Side-chain substitutions in a minibinder against a bacterial DUF1905 protein

The target is a bacterial DUF1905 domain-containing protein, or possibly one domain of it: MVVVFDGELWIWAARRADSWTFVSLPVEVSEEIRDLAGGLRRGFGSLRVRVTIGGSTWTTSIFPDRTRGSYVLPVKRAVRNAEALAAGDIATVTVELLDF

The starting design is a helical minibinder of 63 residues: NMKKKTLKILDILRKFAKEQEAKGPKADKKKTAIVKDILLFIYDNTDDEEIKDYALDVYLFLV

Backbone model:
């Protein structure tokens, strides 16, 4: 399954000194992914993905955000620097599920 | 206090996870797999949102 969407980068302020930057997948796409995954999940309910933003392609995991009913995608600093992205910016994101 | 003990364990695992992230391809894959399993266990066996968030924070260094 491959999906393309525009998403806004946002900061998850964990209770520690570091913060994480995420992009939320659309809720409707997230529902389709959850239905497709059924009982197949890694730790934390995560799913393995290949992601493309601009010229960057890498593998990571998406995690359920139970508050919004969506999956969230971590975007590490190396990717943000390479693509000149920051929180508040909108990126076009391609996500490919790897375990299906 | 179980919560205090759990937070101390997460402090140790966080230090490990940050060290493994810094190593990149040279990270210890076997120890990393064990730490991921420990984090999953902690996450699945608590209703405490601080502990859940901390376990996820540590795990994100390892993905």
């Amino acid at each position: 399954m491959v999906v393309v969407f525009d998403g806004e980068l946002w900061i998850w302020a964990a209770r520690r000194a570091d913060s994480w930057t995420f992009v939320s997948l659309p809720v409707e796409v997230s529902e389709e992914i959850r239905d497709l995954a059924g009982g197949l999940r890694r730790g934390f309910g995560s799913l393995r993905v290949r992601v493309t933003i601009g010229g960057s392609t890498w593998t990571t995991s998406i995690f359920p955000d139970r508050t919004r009913g969506s999956y969230v995608l971590p975007v590490k600093r190396a990717v943000r620097n390479a693509e000149a992205l920051a929180a508040g910016d909108i990126a076009t994101v391609t996500v490919e599920l790897l375990d299906f | 206090n179980m919560k205090k003990k759990t937070l101390k364990i997460l402090d140790i695992l966080r230090k490990f996870a940050k060290e493994q992230e810094a190593k990149g391809p040279k990270a210890d894959k076997k120890k990393t797999a064990i730490v991921k399993d420990i984090l999953l266990f902690i996450y699945d066996n608590t209703d405490d949102e601080e502990i859940k968030d901390y376990a996820l924070d540590v795990y994100l260094f390892l993905v």

The site is rich in aromatic side chains. The target's strands present W12, W20, F22 and F63, along with A14 and P74, and a loop adds G43 and F44. Its charged residues include R15, R16, D18 and K76. The binder meets this surface mainly with helix 3, while helix 2 rests against the loop and helix 1 supplies salt bridges.

All structures and changes in binding described here come from a computational model assessing predicted interfaces, and none is measured. Each step is compared with the working design, the best variant up to that point.

The first step, D57->Q in helix 3, is predicted to impair binding. The binder's aspartate lies against target W12 and A14 and forms a hydrogen bond to W20. Glutamine can also form hydrogen bonds, but it is longer and uncharged. The variant has no reliable modelled pose, so it is unclear which difference matters.

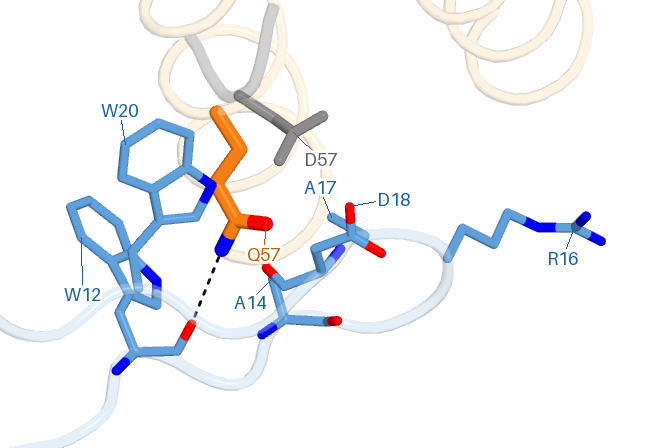
Binder D57->Q near target W12, A14, D18 and W20, with the old side chain in gray, the new one in orange and target residues in blue. Each close-up shows one of several predicted models, with close polar atoms joined by dashes; only those that persist from model to model count as bonds in the text.

With R14->K in helix 1, predicted affinity decreases. Binder R14 forms a salt bridge with target D18. Lysine keeps the positive charge but lacks the flat guanidinium group that can engage both oxygens of a carboxylate. That geometry may matter here, although the lysine's placement is uncertain.

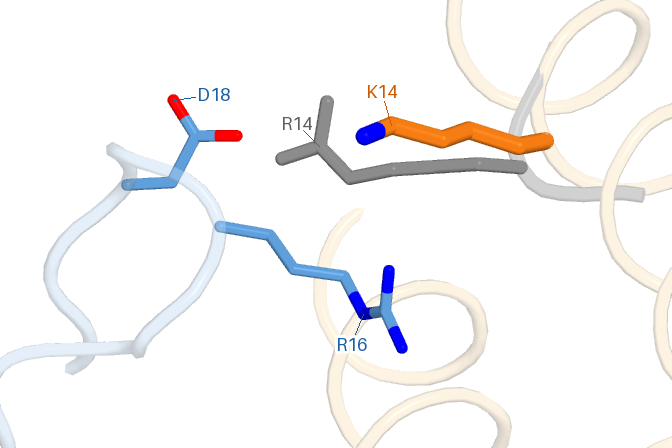
Binder R14->K beside target R16 and D18.

The pair L7->R/V63->Y is expected to reduce affinity. Binder L7, in helix 1, only grazes target R16, while the terminal V63 contacts target F63 and makes a backbone hydrogen bond to K76. Arginine could bring like charges together, and tyrosine could crowd the end of the chain. The new complex is poorly defined, and neither substitution can be singled out.

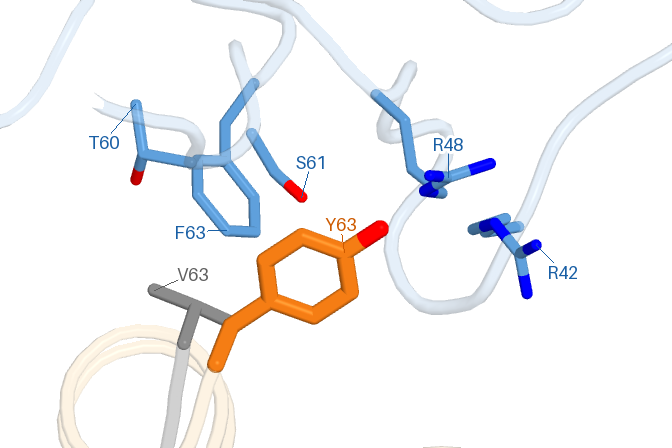
Binder V63->Y, laid onto the earlier design's pose, near target T60, S61 and F63.

For Y54->A in helix 3, the predicted effect is negative. The binder's tyrosine rests against target R16, a common pairing of an aromatic ring with a cationic side chain. Alanine is probably too short to reach this part of the target, though no dependable structure confirms it.

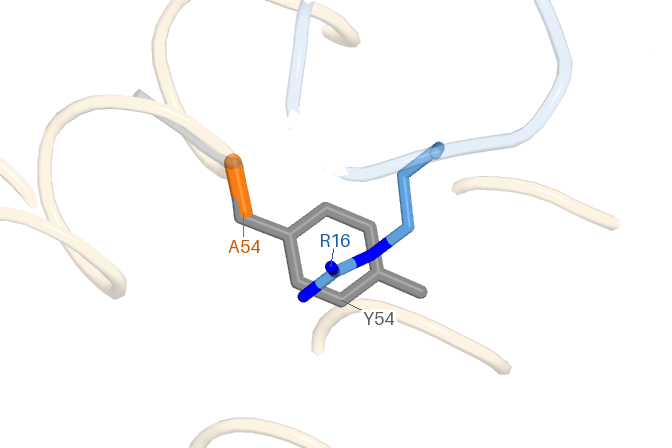
Binder Y54->A, superimposed on the earlier design's pose, beside target R16.

Predicted affinity is much lower after Y59->E. This helix 3 tyrosine lies against target F44 and F63. The model cannot place the variant with confidence, but a likely explanation is that glutamate removes the ring contacts and puts a charge beside two phenylalanines, which offer little in exchange for the water it would shed.

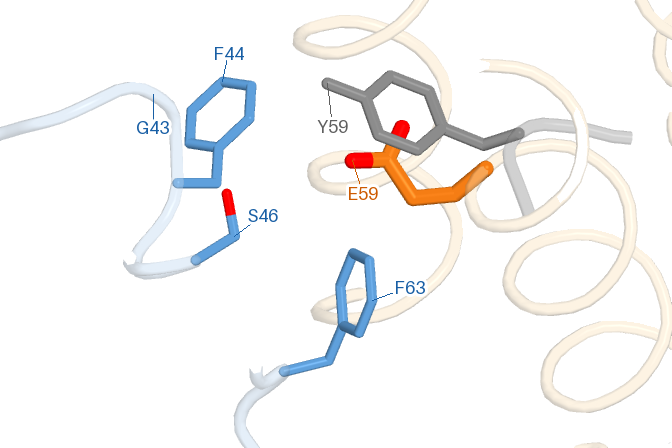
Binder Y59->E with target G43, F44, S46 and F63.

Back in helix 1, E21->L is predicted to impair binding. Binder E21 pairs with target K76, a salt bridge that leucine cannot form. Losing that attraction plausibly accounts for the result, although the variant's position on the target remains unsettled.

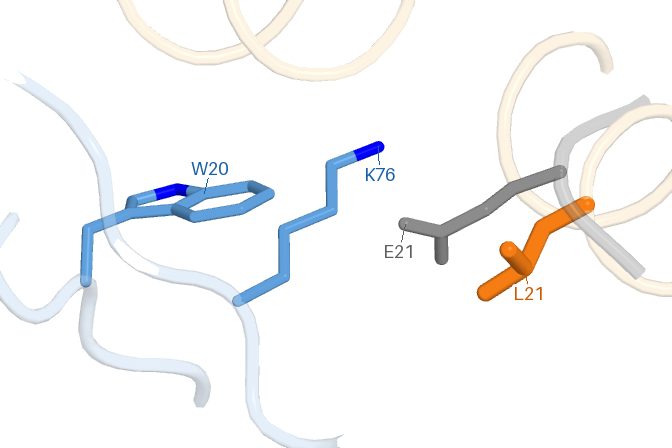
Binder E21->L, overlaid on the earlier design's pose, near target W20 and K76.

When E50->D/D57->L is introduced into helix 3, predicted affinity decreases sharply. The first substitution shortens the side chain that forms a salt bridge with target R16. The second removes the polar group at a position hydrogen-bonded to target W20. Either could contribute, and no trustworthy pose is available to show how. The starting sequence is still the working design.

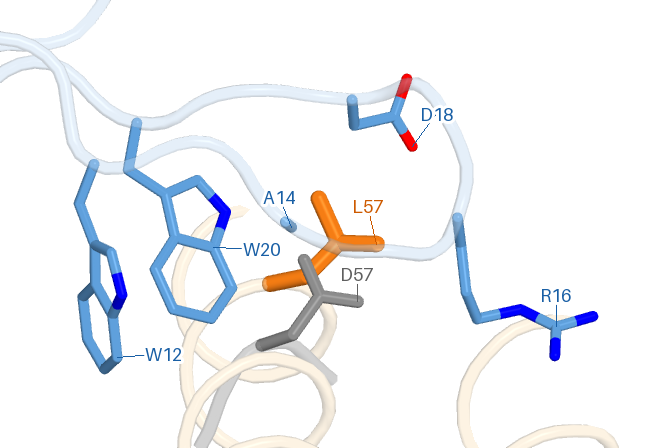
Binder D57->L among target W12, A14, R16, D18 and W20.

Another helix 3 pair, L56->F/D57->Y, is expected to enhance affinity greatly. Binder F56 retains the leucine's contacts with target W12, F44 and F63 and also reaches F22. Binder Y57 keeps the aspartate's contacts with target W12 and A14, extends across D18, S19 and W20, and has a backbone hydrogen bond to W20. The larger rings appear to cover this aromatic surface more fully, though their separate contributions are unknown.

The rest of the interface adjusts. Binder L40 gains contact with target F44, while binder A55 eases away from that ring and L60 loses target W12. The salt bridge from binder E21 to target K76 also disappears, so it seems dispensable in this arrangement. Both substitutions enter the working design.

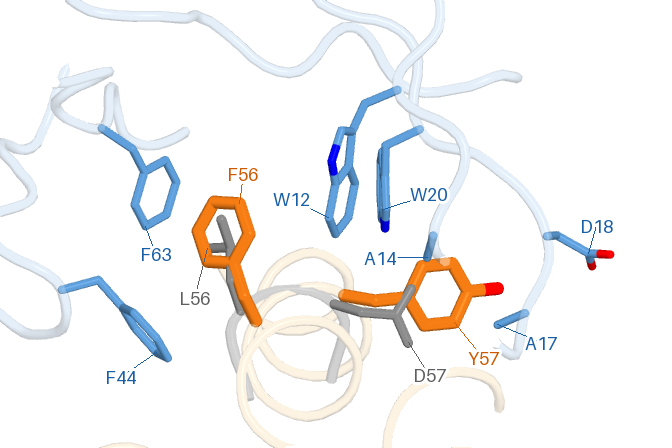
Binder L56->F/D57->Y with target W12, A14, D18, W20, F44 and F63.

The predicted effect of F61->D is strongly negative. Near the end of helix 3, binder F61 sits against target W20, whereas aspartate makes only glancing contact with W20 and K76. Binder Y57 also loses its contact with target A14. Any attraction to the lysine is apparently too little to replace the packing between two rings.

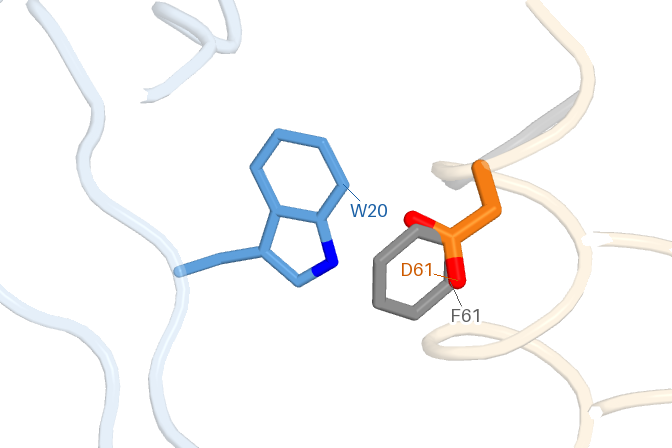
Binder F61->D next to target W20.

With A55->M in helix 3, predicted affinity is far lower. In the working design, the alanine just brushes target F44. Methionine offers more nonpolar surface, but needs room for it. The variant yields no convincing bound arrangement, so crowding, at the interface or within the binder, is only an inference.

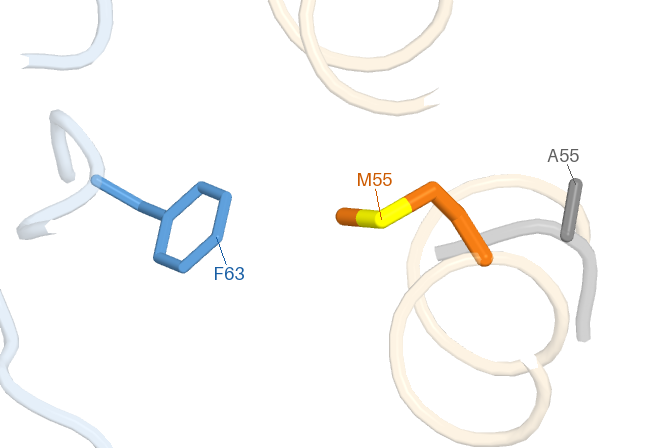
Binder A55->M with target F63.

R14->P is predicted to impair binding severely. Proline cannot maintain the binder's salt bridge to target D18, and because it lacks a backbone amide hydrogen, it tends to interrupt a helix. The pose is uncertain, but distortion of helix 1 could explain why the penalty is large here and more moderate with lysine.

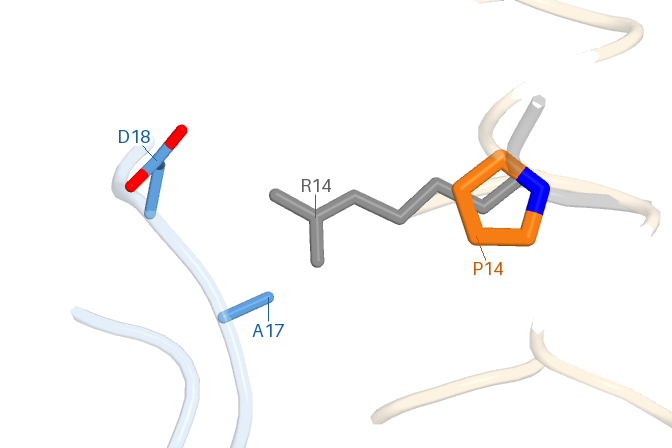
Binder R14->P, placed on the earlier design's pose, near target A17 and D18.

Together, Y57->M/F61->I are expected to reduce affinity substantially. Binder M57 touches the same target residues as the tyrosine, plus A17, but lacks the backbone hydrogen bond to W20. Binder I61 still meets target W20. Elsewhere, binder V63 regains its backbone hydrogen bond to target K76, while binder L40 loses target F44 and binder D53 loses a salt bridge to target R15.

Touching the same neighbours does not guarantee an equally good fit. Flat rings may suit the target's tryptophans better than flexible or branched chains do, although this step cannot apportion the loss between the two positions.

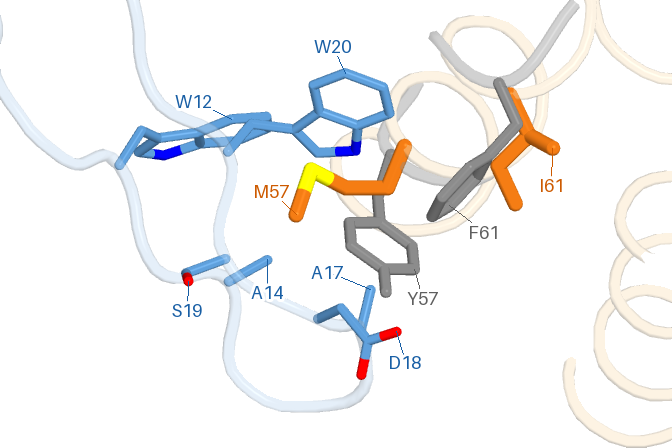
Binder Y57->M/F61->I among target W12, A14, A17, D18, S19 and W20.

Predicted affinity decreases with E50->W, early in helix 3. The glutamate's salt bridge to target R16 gives way to tryptophan packing against target R15, and binder L7 loses contact with R16. At this basic patch, a large ring seems to be an inadequate replacement for a complementary charge.

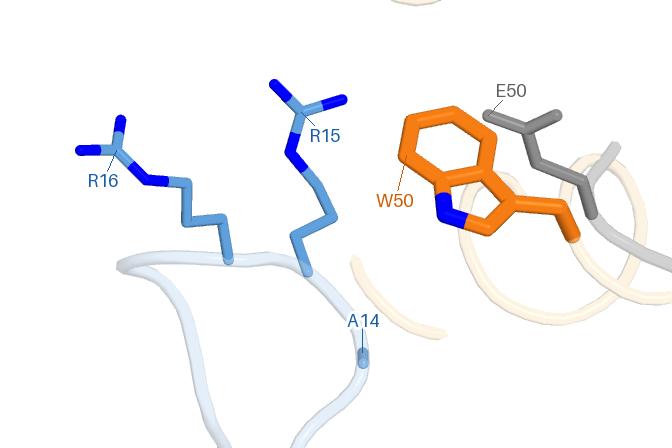
Binder E50->W beside target A14, R15 and R16.

One helical turn along, Y54->M is predicted to improve binding. Where the tyrosine leans on target R16, methionine lies against R15 and D18. Binder L7 and E50 both lose their contacts with target R16, and binder D53 exchanges its salt bridge to target R15 for packing against A14. Binder R14 also comes close to the like charge of target R15.

These mixed changes give no simple explanation. A long, flexible side chain may follow this stretch of the target better than a rigid ring, while supplying the reach that alanine lacks. The working design now carries M54 as well as F56 and Y57.

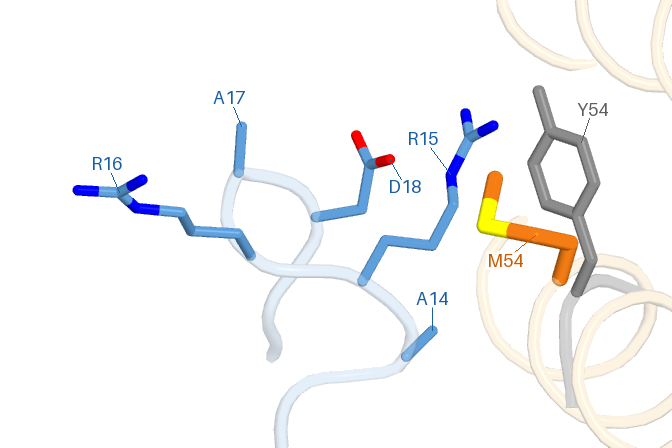
Binder Y54->M alongside target R15, R16 and D18.

After E49->K in helix 3, predicted affinity is higher. Neither side chain makes a persistent contact with the target, so direct contacts do not explain the gain. Reversing the charge might alter the binder's internal or longer-range electrostatics. K49 is carried forward in the working design.

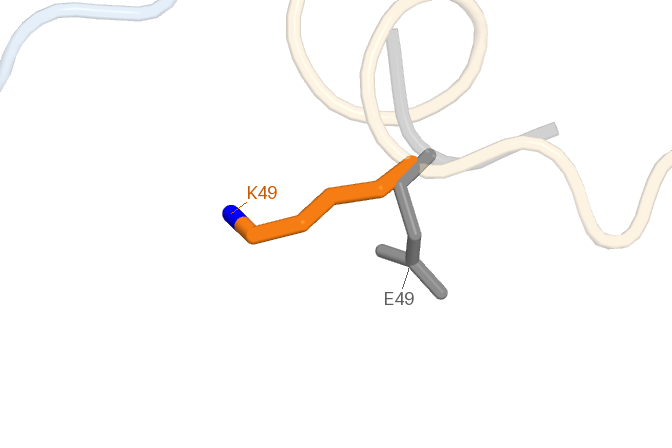
Binder E49->K, with no target residue close enough to be drawn.

L60->V leaves predicted affinity essentially unchanged. From helix 3, the leucine contacts target W20, F22, F63 and P74. The shorter valine keeps all but F22, and binder Y57 loses a hydrogen bond to target D18. The remaining nonpolar packing is apparently sufficient, but with no clear gain the working design keeps L60.

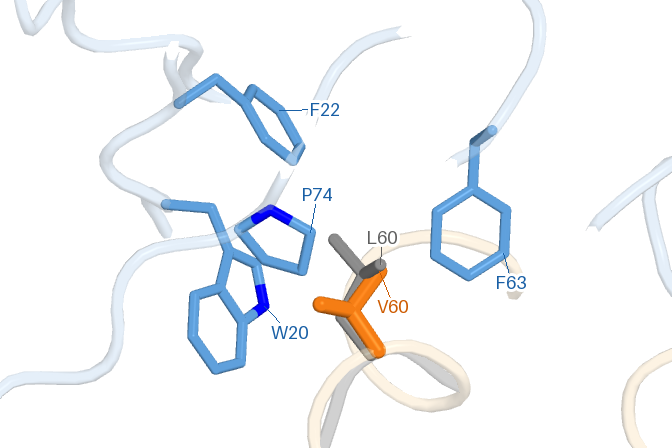
Binder L60->V among target W20, F22, F63 and P74.

For R14->F/L60->W, the predicted effect is strongly negative. Phenylalanine removes the binder's positive charge near target R15, but also gives up the salt bridge to D18. Tryptophan may be too bulky for a space that accepts leucine or valine. With two substitutions and an unreliable pose, the cause stays open.

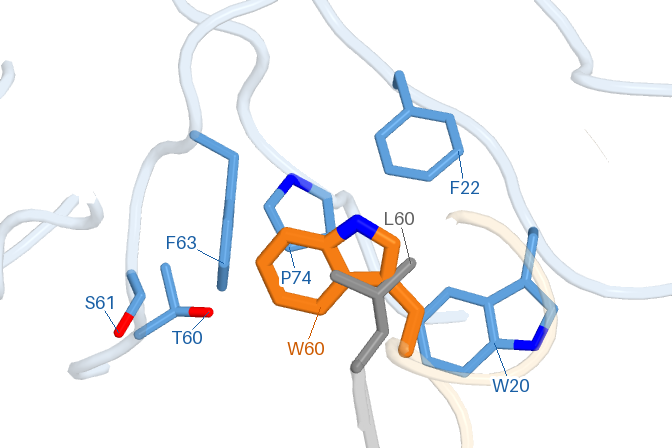
Binder L60->W with target W20, F22, S61, F63 and P74.

A55->Q is expected to reduce affinity markedly. Glutamine makes fuller contact with target F44 than alanine does, while binder E50 loses its packing against target R15. A polar amide is a poor partner for a phenyl ring, but nonpolar methionine also fares badly here, so excess size is the likelier shared explanation.

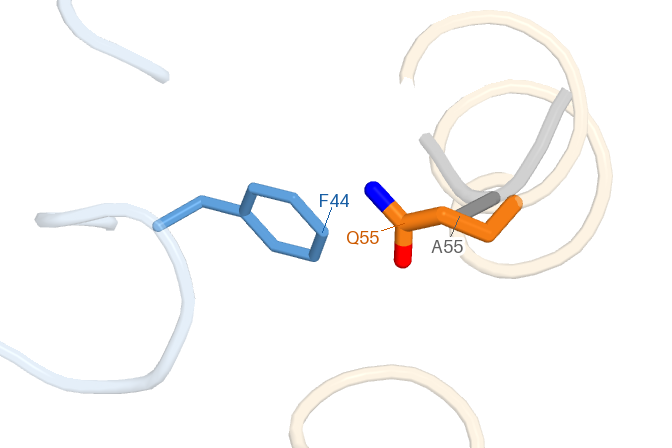
Binder A55->Q next to target F44.

The best design of the series carries E49->K/Y54->M/L56->F/D57->Y. Its interface is modelled with confidence, and its predicted affinity is much higher than that of the start. Its sequence is: NMKKKTLKILDILRKFAKEQEAKGPKADKKKTAIVKDILLFIYDNTDDKEIKDMAFYVYLFLV

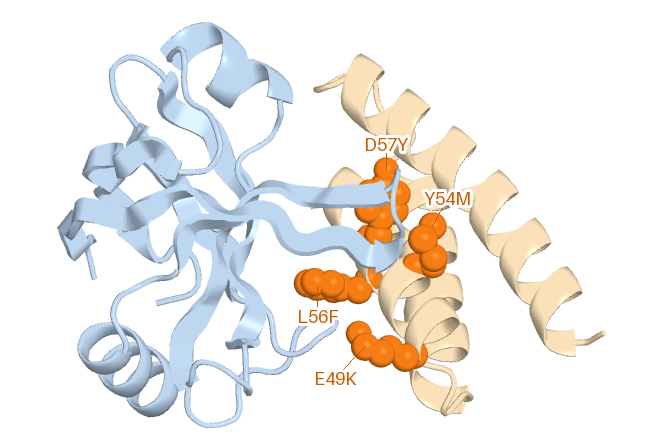
The whole final complex, with the target in pale blue, the binder in pale orange and the side chains that differ from the start as orange spheres.

Against this target, the predictions favor an aromatic face on the binder's helix 3. F56 and Y57, introduced as a pair, together span target W12, W20, F22, F44 and F63. Binder Y59 adds a ring against target F44 and F63, and binder F61 adds one against W20. Binder position 60 suits a moderate aliphatic side chain, either leucine or valine. From helix 2, L40 and Y43 cover the target loop around F44, though neither is varied here.

At the charged part of the site, the predictions favor binder arginine at 14 to pair with target D18, glutamate at 50 to pair with a target arginine, and methionine at 54 to lie along target R15 and D18. In the best design, binder E50 and D11 both form salt bridges with target R15. Lysine is preferred to glutamate at binder position 49, despite making no steady contact.

The predictions argue against replacing the binder's rings at 59 or 61 with acids, exchanging those at 57 and 61 together for nonaromatic chains, trimming position 54 to alanine, or putting proline at 14. They also favor keeping position 55 as small as alanine, even when a larger side chain could touch more of the target.